Mutating a nanobody against the Tn10 TetD protein

Target, transposon Tn10 TetD protein: MDWIERLNEAIRYIEENLTGEIEYEKLGQIACCSAYHFQRMFAYIASMPLSEYIRKRKMSLAAVDLQGNDAKIIDVAAKYGYASPTAFNRAFQSVHGVNPSSVKSEGIAIKSFPPITIKITVKDLLIKVK

Starting nanobody: DVQLVESGGGLVQPGGSLRLSCAYSGSTSGIYAMDWYRQAPGKERELVAGITLGDDPAADSTNYADSVKGRFTISRDSAKNTVYLQMNSLKPEDTAVYYCNANRMYRGRSYDYWGQGTQVTVSS

The site is largely helical. Binder Asp35 forms a salt bridge with target Arg40, and binder Asp55 another with target Arg55. Binder Tyr32 and Met105 cover a patch around target Ala43 and Pro49, while framework residues lean on target Tyr36. Numbering runs sequentially along each chain, without an antibody scheme, and all mutations are in the binder. Every structure and outcome here is a computational prediction, untested by experiment.

1. Gly54Tyr/Asn103Gln is predicted to diminish binding. In the parent sequence, Gly54 in CDR2 only grazes target Ser51, and Asn103 in CDR3 only grazes target Arg40. The mutant has no reliable pose, so its contacts offer no explanation.

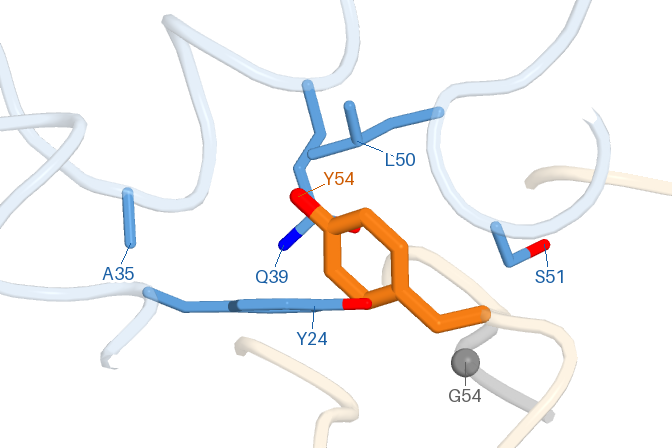
Gly54Tyr overlaid on the parent pose near target Tyr24, Gln39 and Ser51, with the old side chain gray, the new one orange and target residues blue. Here and below, any dashes link polar atoms that lie close in one sampled model; a bond that most other predictions lack is treated as absent in the text.

2. For Ala59Tyr/Gly108Tyr, predicted affinity is lower. Ala59 in CDR2 rests against target Tyr24, and Gly108 in CDR3 skims target Ser47. Two large rings may be hard to accommodate, but the mutant's placement is too uncertain to tell.

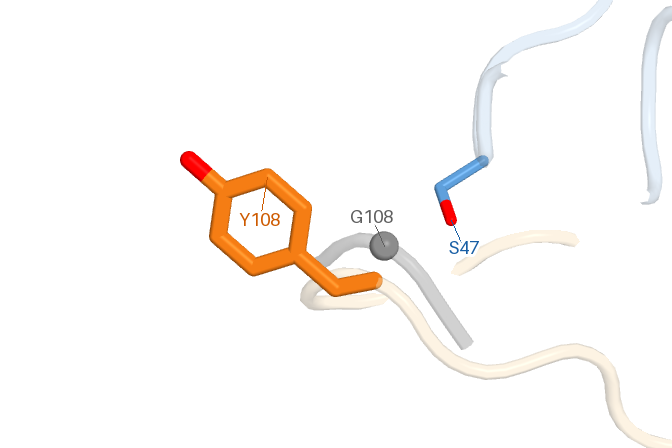
Gly108Tyr overlaid on the parent pose beside target Ser47.

3. Asp35Tyr/Asp55Pro also lowers predicted affinity. It removes the carboxylates that pair with target Arg40 and Arg55, one of which also hydrogen-bonds to target Tyr36. No dependable pose emerges, plausibly because neither replacement can balance an arginine's charge.

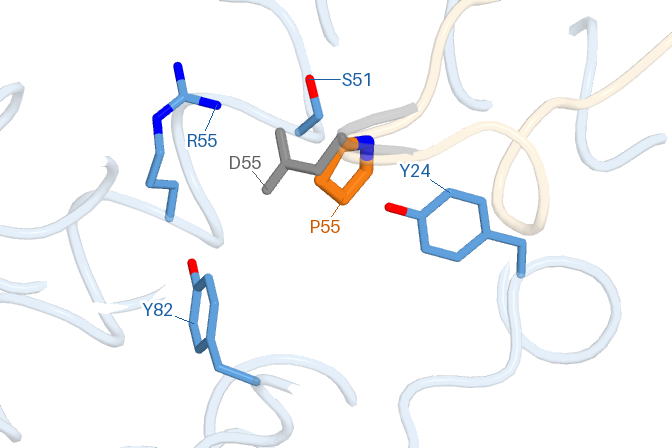
Asp55Pro overlaid on the parent pose near target Arg55 and Tyr82.

4. Tyr32Trp/Thr52Val is predicted to boost binding greatly and becomes the parent sequence. In CDR1, Trp32 keeps the tyrosine's contacts with target Ala43 and Pro49 and extends to Arg40. In CDR2, Val52 gives up threonine's hydrogen bond to target Arg40 but lies against Tyr36 as well as Gln39. Binder Asn103 now hydrogen-bonds to that arginine, while binder Ala33 and Ile51 let go of it. Broader nonpolar packing may explain the gain, though the two mutations cannot be separated.

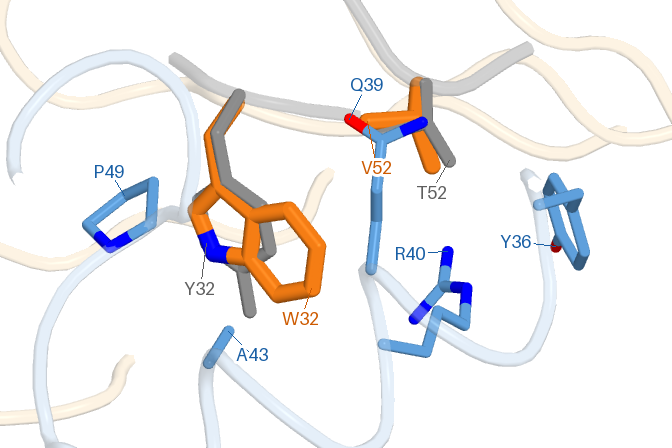
Tyr32Trp/Thr52Val among target Tyr36, Gln39, Arg40, Ala43 and Pro49.

5. Ala59Thr/Asn103Gln leaves predicted affinity essentially unchanged, and the parent sequence stays. Thr59 settles against target Tyr24, which alanine now only brushes. The longer Gln103 keeps the hydrogen bond to target Arg40 and adds one to Tyr44, and binder Gly108 gains a backbone bond to target Ser47. The extra contacts bring no evident benefit.

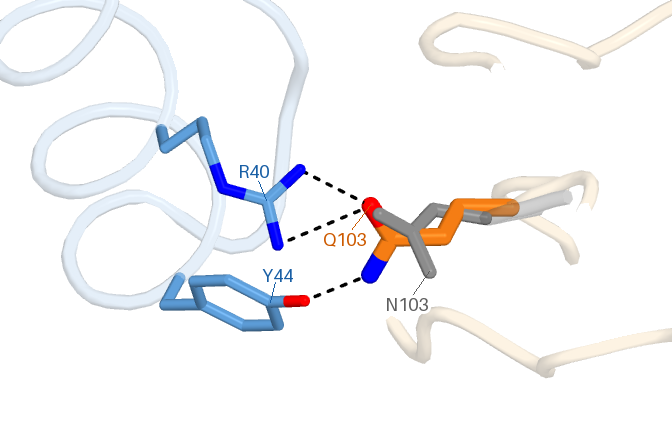
Asn103Gln with target Arg40 and Tyr44.

6. Gly54Tyr/Asn103Gln, tried again on the current parent sequence, gives higher predicted affinity and is carried forward. Where glycine made no lasting contact, Tyr54 nestles among target Tyr24, Leu50, Ser51 and Ile54 and hydrogen-bonds to Gln39. Binder Asp55 picks up target Tyr82, while position 103 loses its bond to target Arg40. Filling a partly hydrophobic hollow with a hydroxyl-tipped ring seems the likeliest benefit. The same pair fared worse in mutant 1, so its value apparently depends on Trp32, Val52 or both.

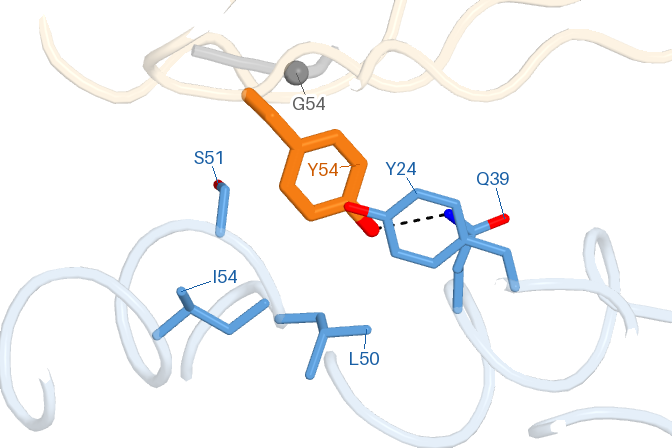
Gly54Tyr with target Tyr24, Gln39, Leu50, Ser51 and Ile54.

7. With Asp56Tyr/Met105Arg, predicted affinity falls sharply. Asp56 in CDR2 hardly reaches target Gly81, whereas Met105 in CDR3 lies across target Ala43, Ser47, Met48 and Pro49. A charge probably suits that mostly nonpolar patch poorly, although the mutant yields no trustworthy pose to show it.

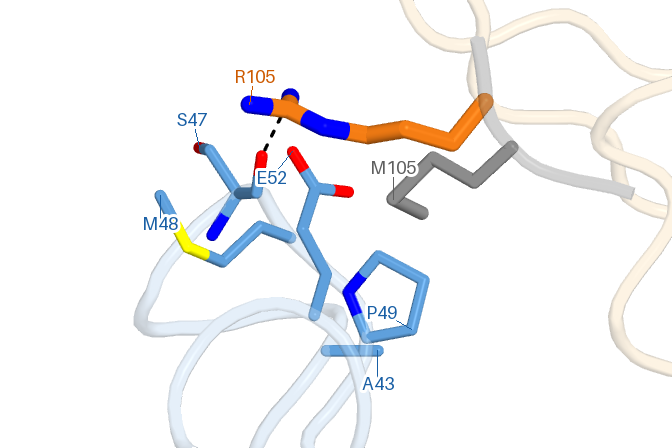
Met105Arg near target Ala43, Ser47, Met48, Pro49 and Glu52.

8. Trp32Tyr/Met105Leu is predicted to diminish binding severely. Both residues covering target Ala43 and Pro49 change, and the pose becomes uncertain. Tyr32 was workable in the starting design, which hints that branched leucine fits less well than flexible methionine, but the smaller ring may contribute too.

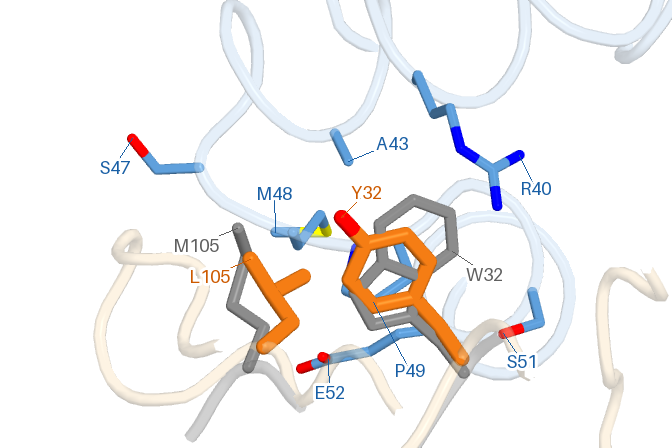
Trp32Tyr/Met105Leu overlaid on the parent pose around target Arg40, Ala43, Met48 and Pro49.

9. Predicted affinity is much lower for Trp32Lys/Tyr54Met, which has no convincing pose. Lysine would replace a broad ring with a positive charge near target Arg40, and methionine cannot reproduce tyrosine's hydrogen bond to target Gln39. Either could be costly.

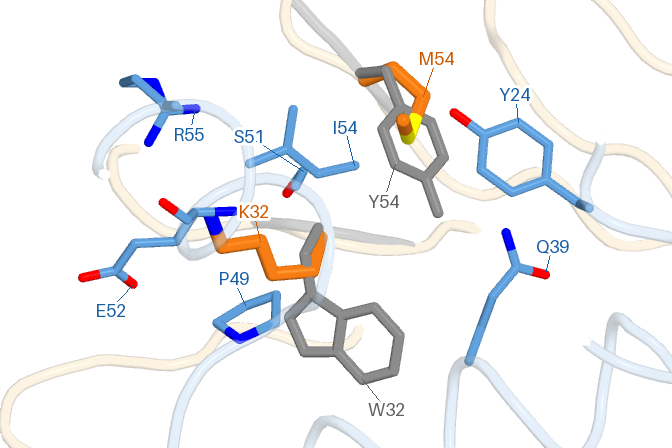
Trp32Lys/Tyr54Met overlaid on the parent pose near target Tyr24, Gln39, Pro49 and Ile54.

10. Val52Ala/Asp56Val brings a large drop in predicted affinity. Alanine shortens the side chain resting on target Gln39, and Val56 removes a charge at the rim near target Gly81. Mutant 7 also lost Asp56, so it may matter more than its faint contact suggests. Without a settled pose, the cause stays open.

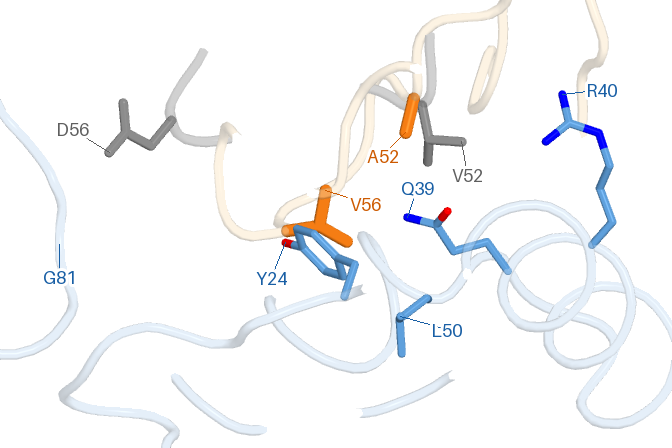
Val52Ala/Asp56Val overlaid on the parent pose near target Gln39, Arg40 and Gly81.

11. Val52His/Tyr54Leu is predicted to diminish binding greatly. His52 makes richer contacts than valine, touching target Tyr36 and hydrogen-bonding to Gln39 and Arg40. Leu54, however, retains only target Tyr24 of the tyrosine's partners, and binder Asp55 loses target Tyr82. The new polar bonds apparently cannot make up for the vacated hollow.

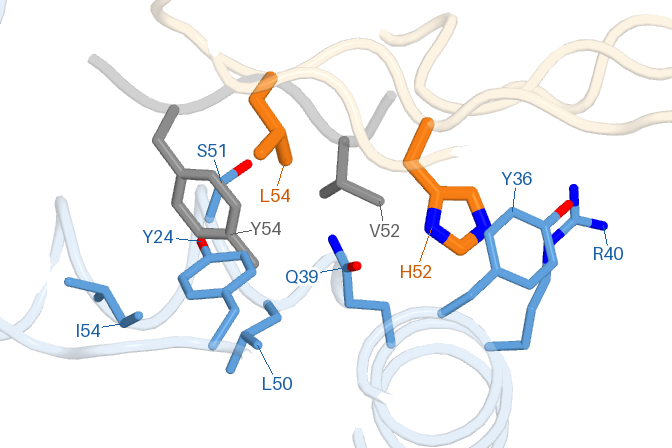
Val52His/Tyr54Leu with target Tyr24, Tyr36, Gln39, Arg40 and Leu50.

12. For Ala59Phe/Gly108Gln, predicted affinity is far lower. Like the smaller residues they replace, Phe59 and Gln108 merely brush target Tyr24 and Ser47, respectively. The added bulk buys no packing, but the contacts do not explain so large a loss.

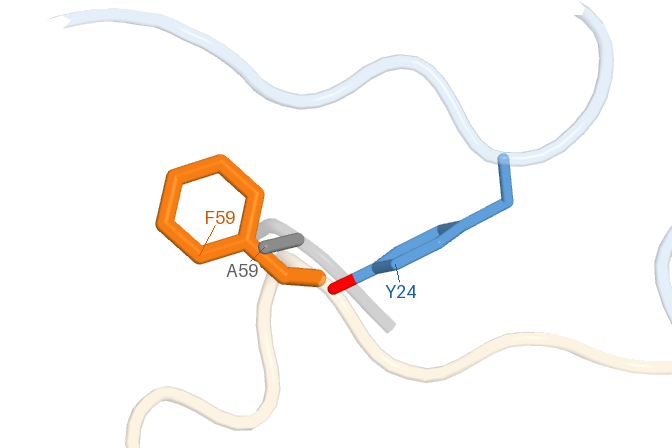
Ala59Phe beside target Tyr24.

13. Ala59Thr/Gly108Arg is predicted to boost binding and becomes the parent sequence. Both positions go from glancing to definite contact: Thr59 makes a backbone hydrogen bond with target Tyr24, and Arg108 lies against target Ser47. No salt bridge appears, so arginine may help through its long side chain. Thr59 was part of neutral mutant 5, but the different background prevents crediting arginine alone.

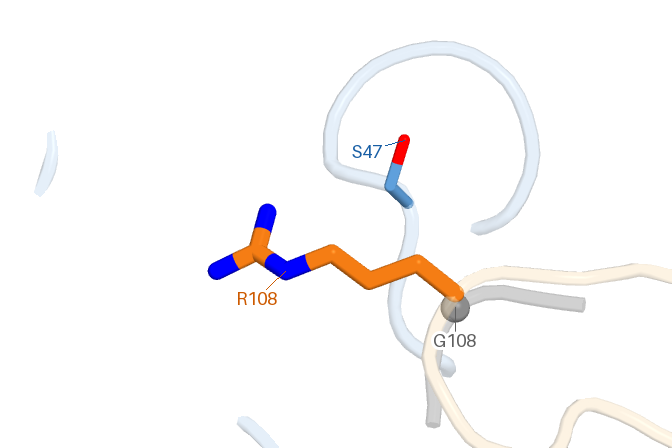
Gly108Arg beside target Ser47.

14. Leu53Phe/Tyr54Lys lowers predicted affinity markedly. Phe53 in CDR2 stays as marginal to target Ser51 as leucine was. Lys54 keeps target Tyr24 but gives up Leu50, Ser51 and the bond to Gln39, and binder Asp55 loses its bond to target Tyr82. As in mutant 11, the tyrosine seems to support its neighbour as well as fill space.

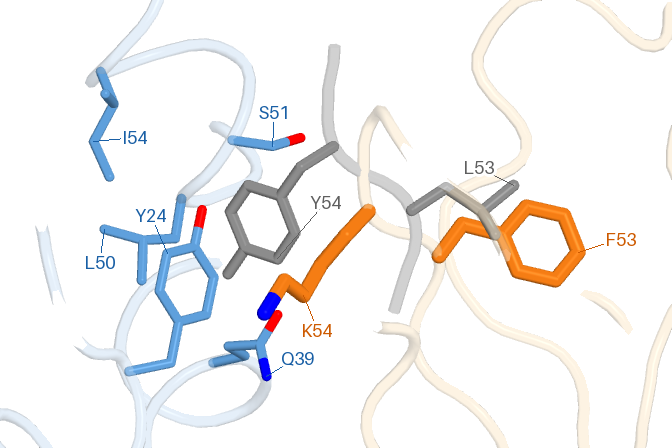
Leu53Phe/Tyr54Lys near target Tyr24, Gln39, Leu50, Ser51 and Ile54.

15. Gly50Asp/Asp55Ala is predicted to diminish binding strongly, and the nanobody docks differently. At a previously uninvolved CDR2 position, Asp50 forms a salt bridge with target Arg40 and a hydrogen bond to Tyr36. Ala55, though, loses the aspartate's hold on target Arg55 and Tyr82. The new ion pair does not appear to substitute for the old one.

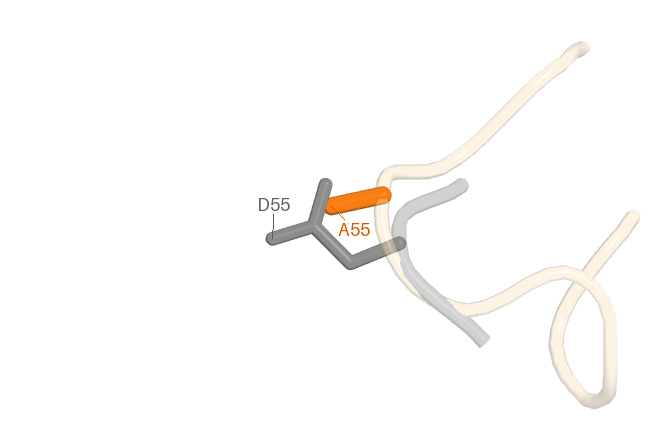
Asp55Ala with the parent laid onto the mutant's pose, where no target residue is near enough to draw.

16. Predicted affinity is far lower with Trp32Phe/Gly50Ile, and no reliable pose is found. Phenylalanine offers less surface than the tryptophan spanning target Gln39, Arg40, Ala43 and Pro49. Isoleucine may also crowd the space left by Gly50, which has no persistent target contact.

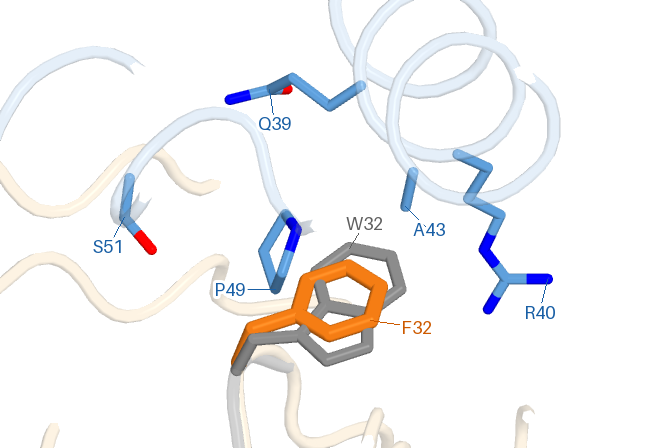
Trp32Phe overlaid on the parent pose near target Gln39, Arg40, Ala43 and Pro49.

17. Gly50Leu/Thr59Met likewise gives much lower predicted affinity and an unresolved pose. Methionine replaces the compact threonine beside target Tyr24, and leucine adds bulk at position 50. All three replacements of Gly50 accompany large losses, suggesting limited room, although each comes with a second mutation.

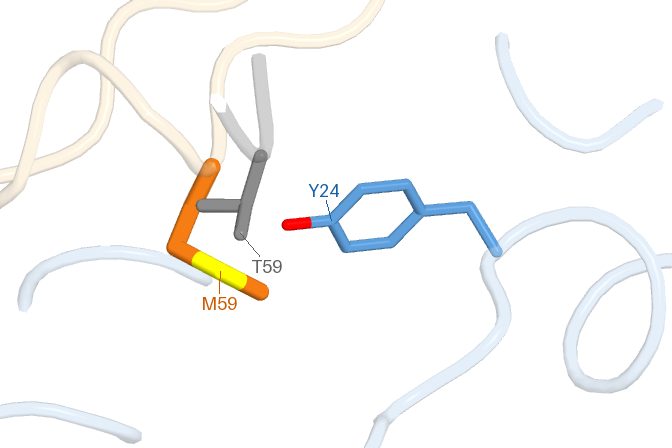
Thr59Met overlaid on the parent pose beside target Tyr24.

The best design is mutant 13, carrying Tyr32Trp/Thr52Val/Gly54Tyr/Ala59Thr/Asn103Gln/Gly108Arg. Its interface is modelled with confidence, and its predicted affinity is far higher than the starting nanobody's.

Final sequence: DVQLVESGGGLVQPGGSLRLSCAYSGSTSGIWAMDWYRQAPGKERELVAGIVLYDDPATDSTNYADSVKGRFTISRDSAKNTVYLQMNSLKPEDTAVYYCNAQRMYRRRSYDYWGQGTQVTVSS

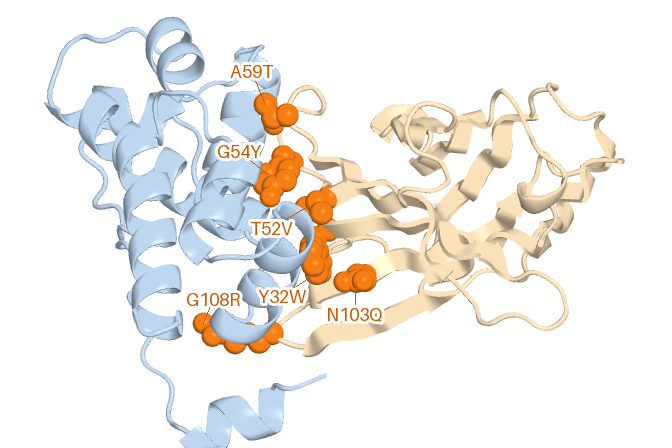
The final complex, with the target pale blue, the binder pale orange and side chains that differ from the start as orange spheres.

For this target, the predictions favor broad hydrophobic cover of Ala43 and Pro49, supplied by binder Trp32 and Met105. They favor a tyrosine at binder position 54, set among target Tyr24, Leu50 and Ser51 and bonded to Gln39, with a compact valine nearby at 52. Aspartates at binder positions 35 and 55 complement target Arg40 and Arg55, the latter aspartate also engaging target Tyr82. At the edges, binder Thr59 and Arg108 suit target Tyr24 and Ser47, while framework Ser61 and Asn63 meet target Gln39 and Tyr36.

The predictions argue against shrinking the rings at binder positions 32 and 54, replacing Met105, removing the aspartates at 35, 55 or 56, enlarging Gly50, or putting bulky residues at 59. Since every mutation comes paired, these preferences are inferences, and they can shift with the surrounding sequence.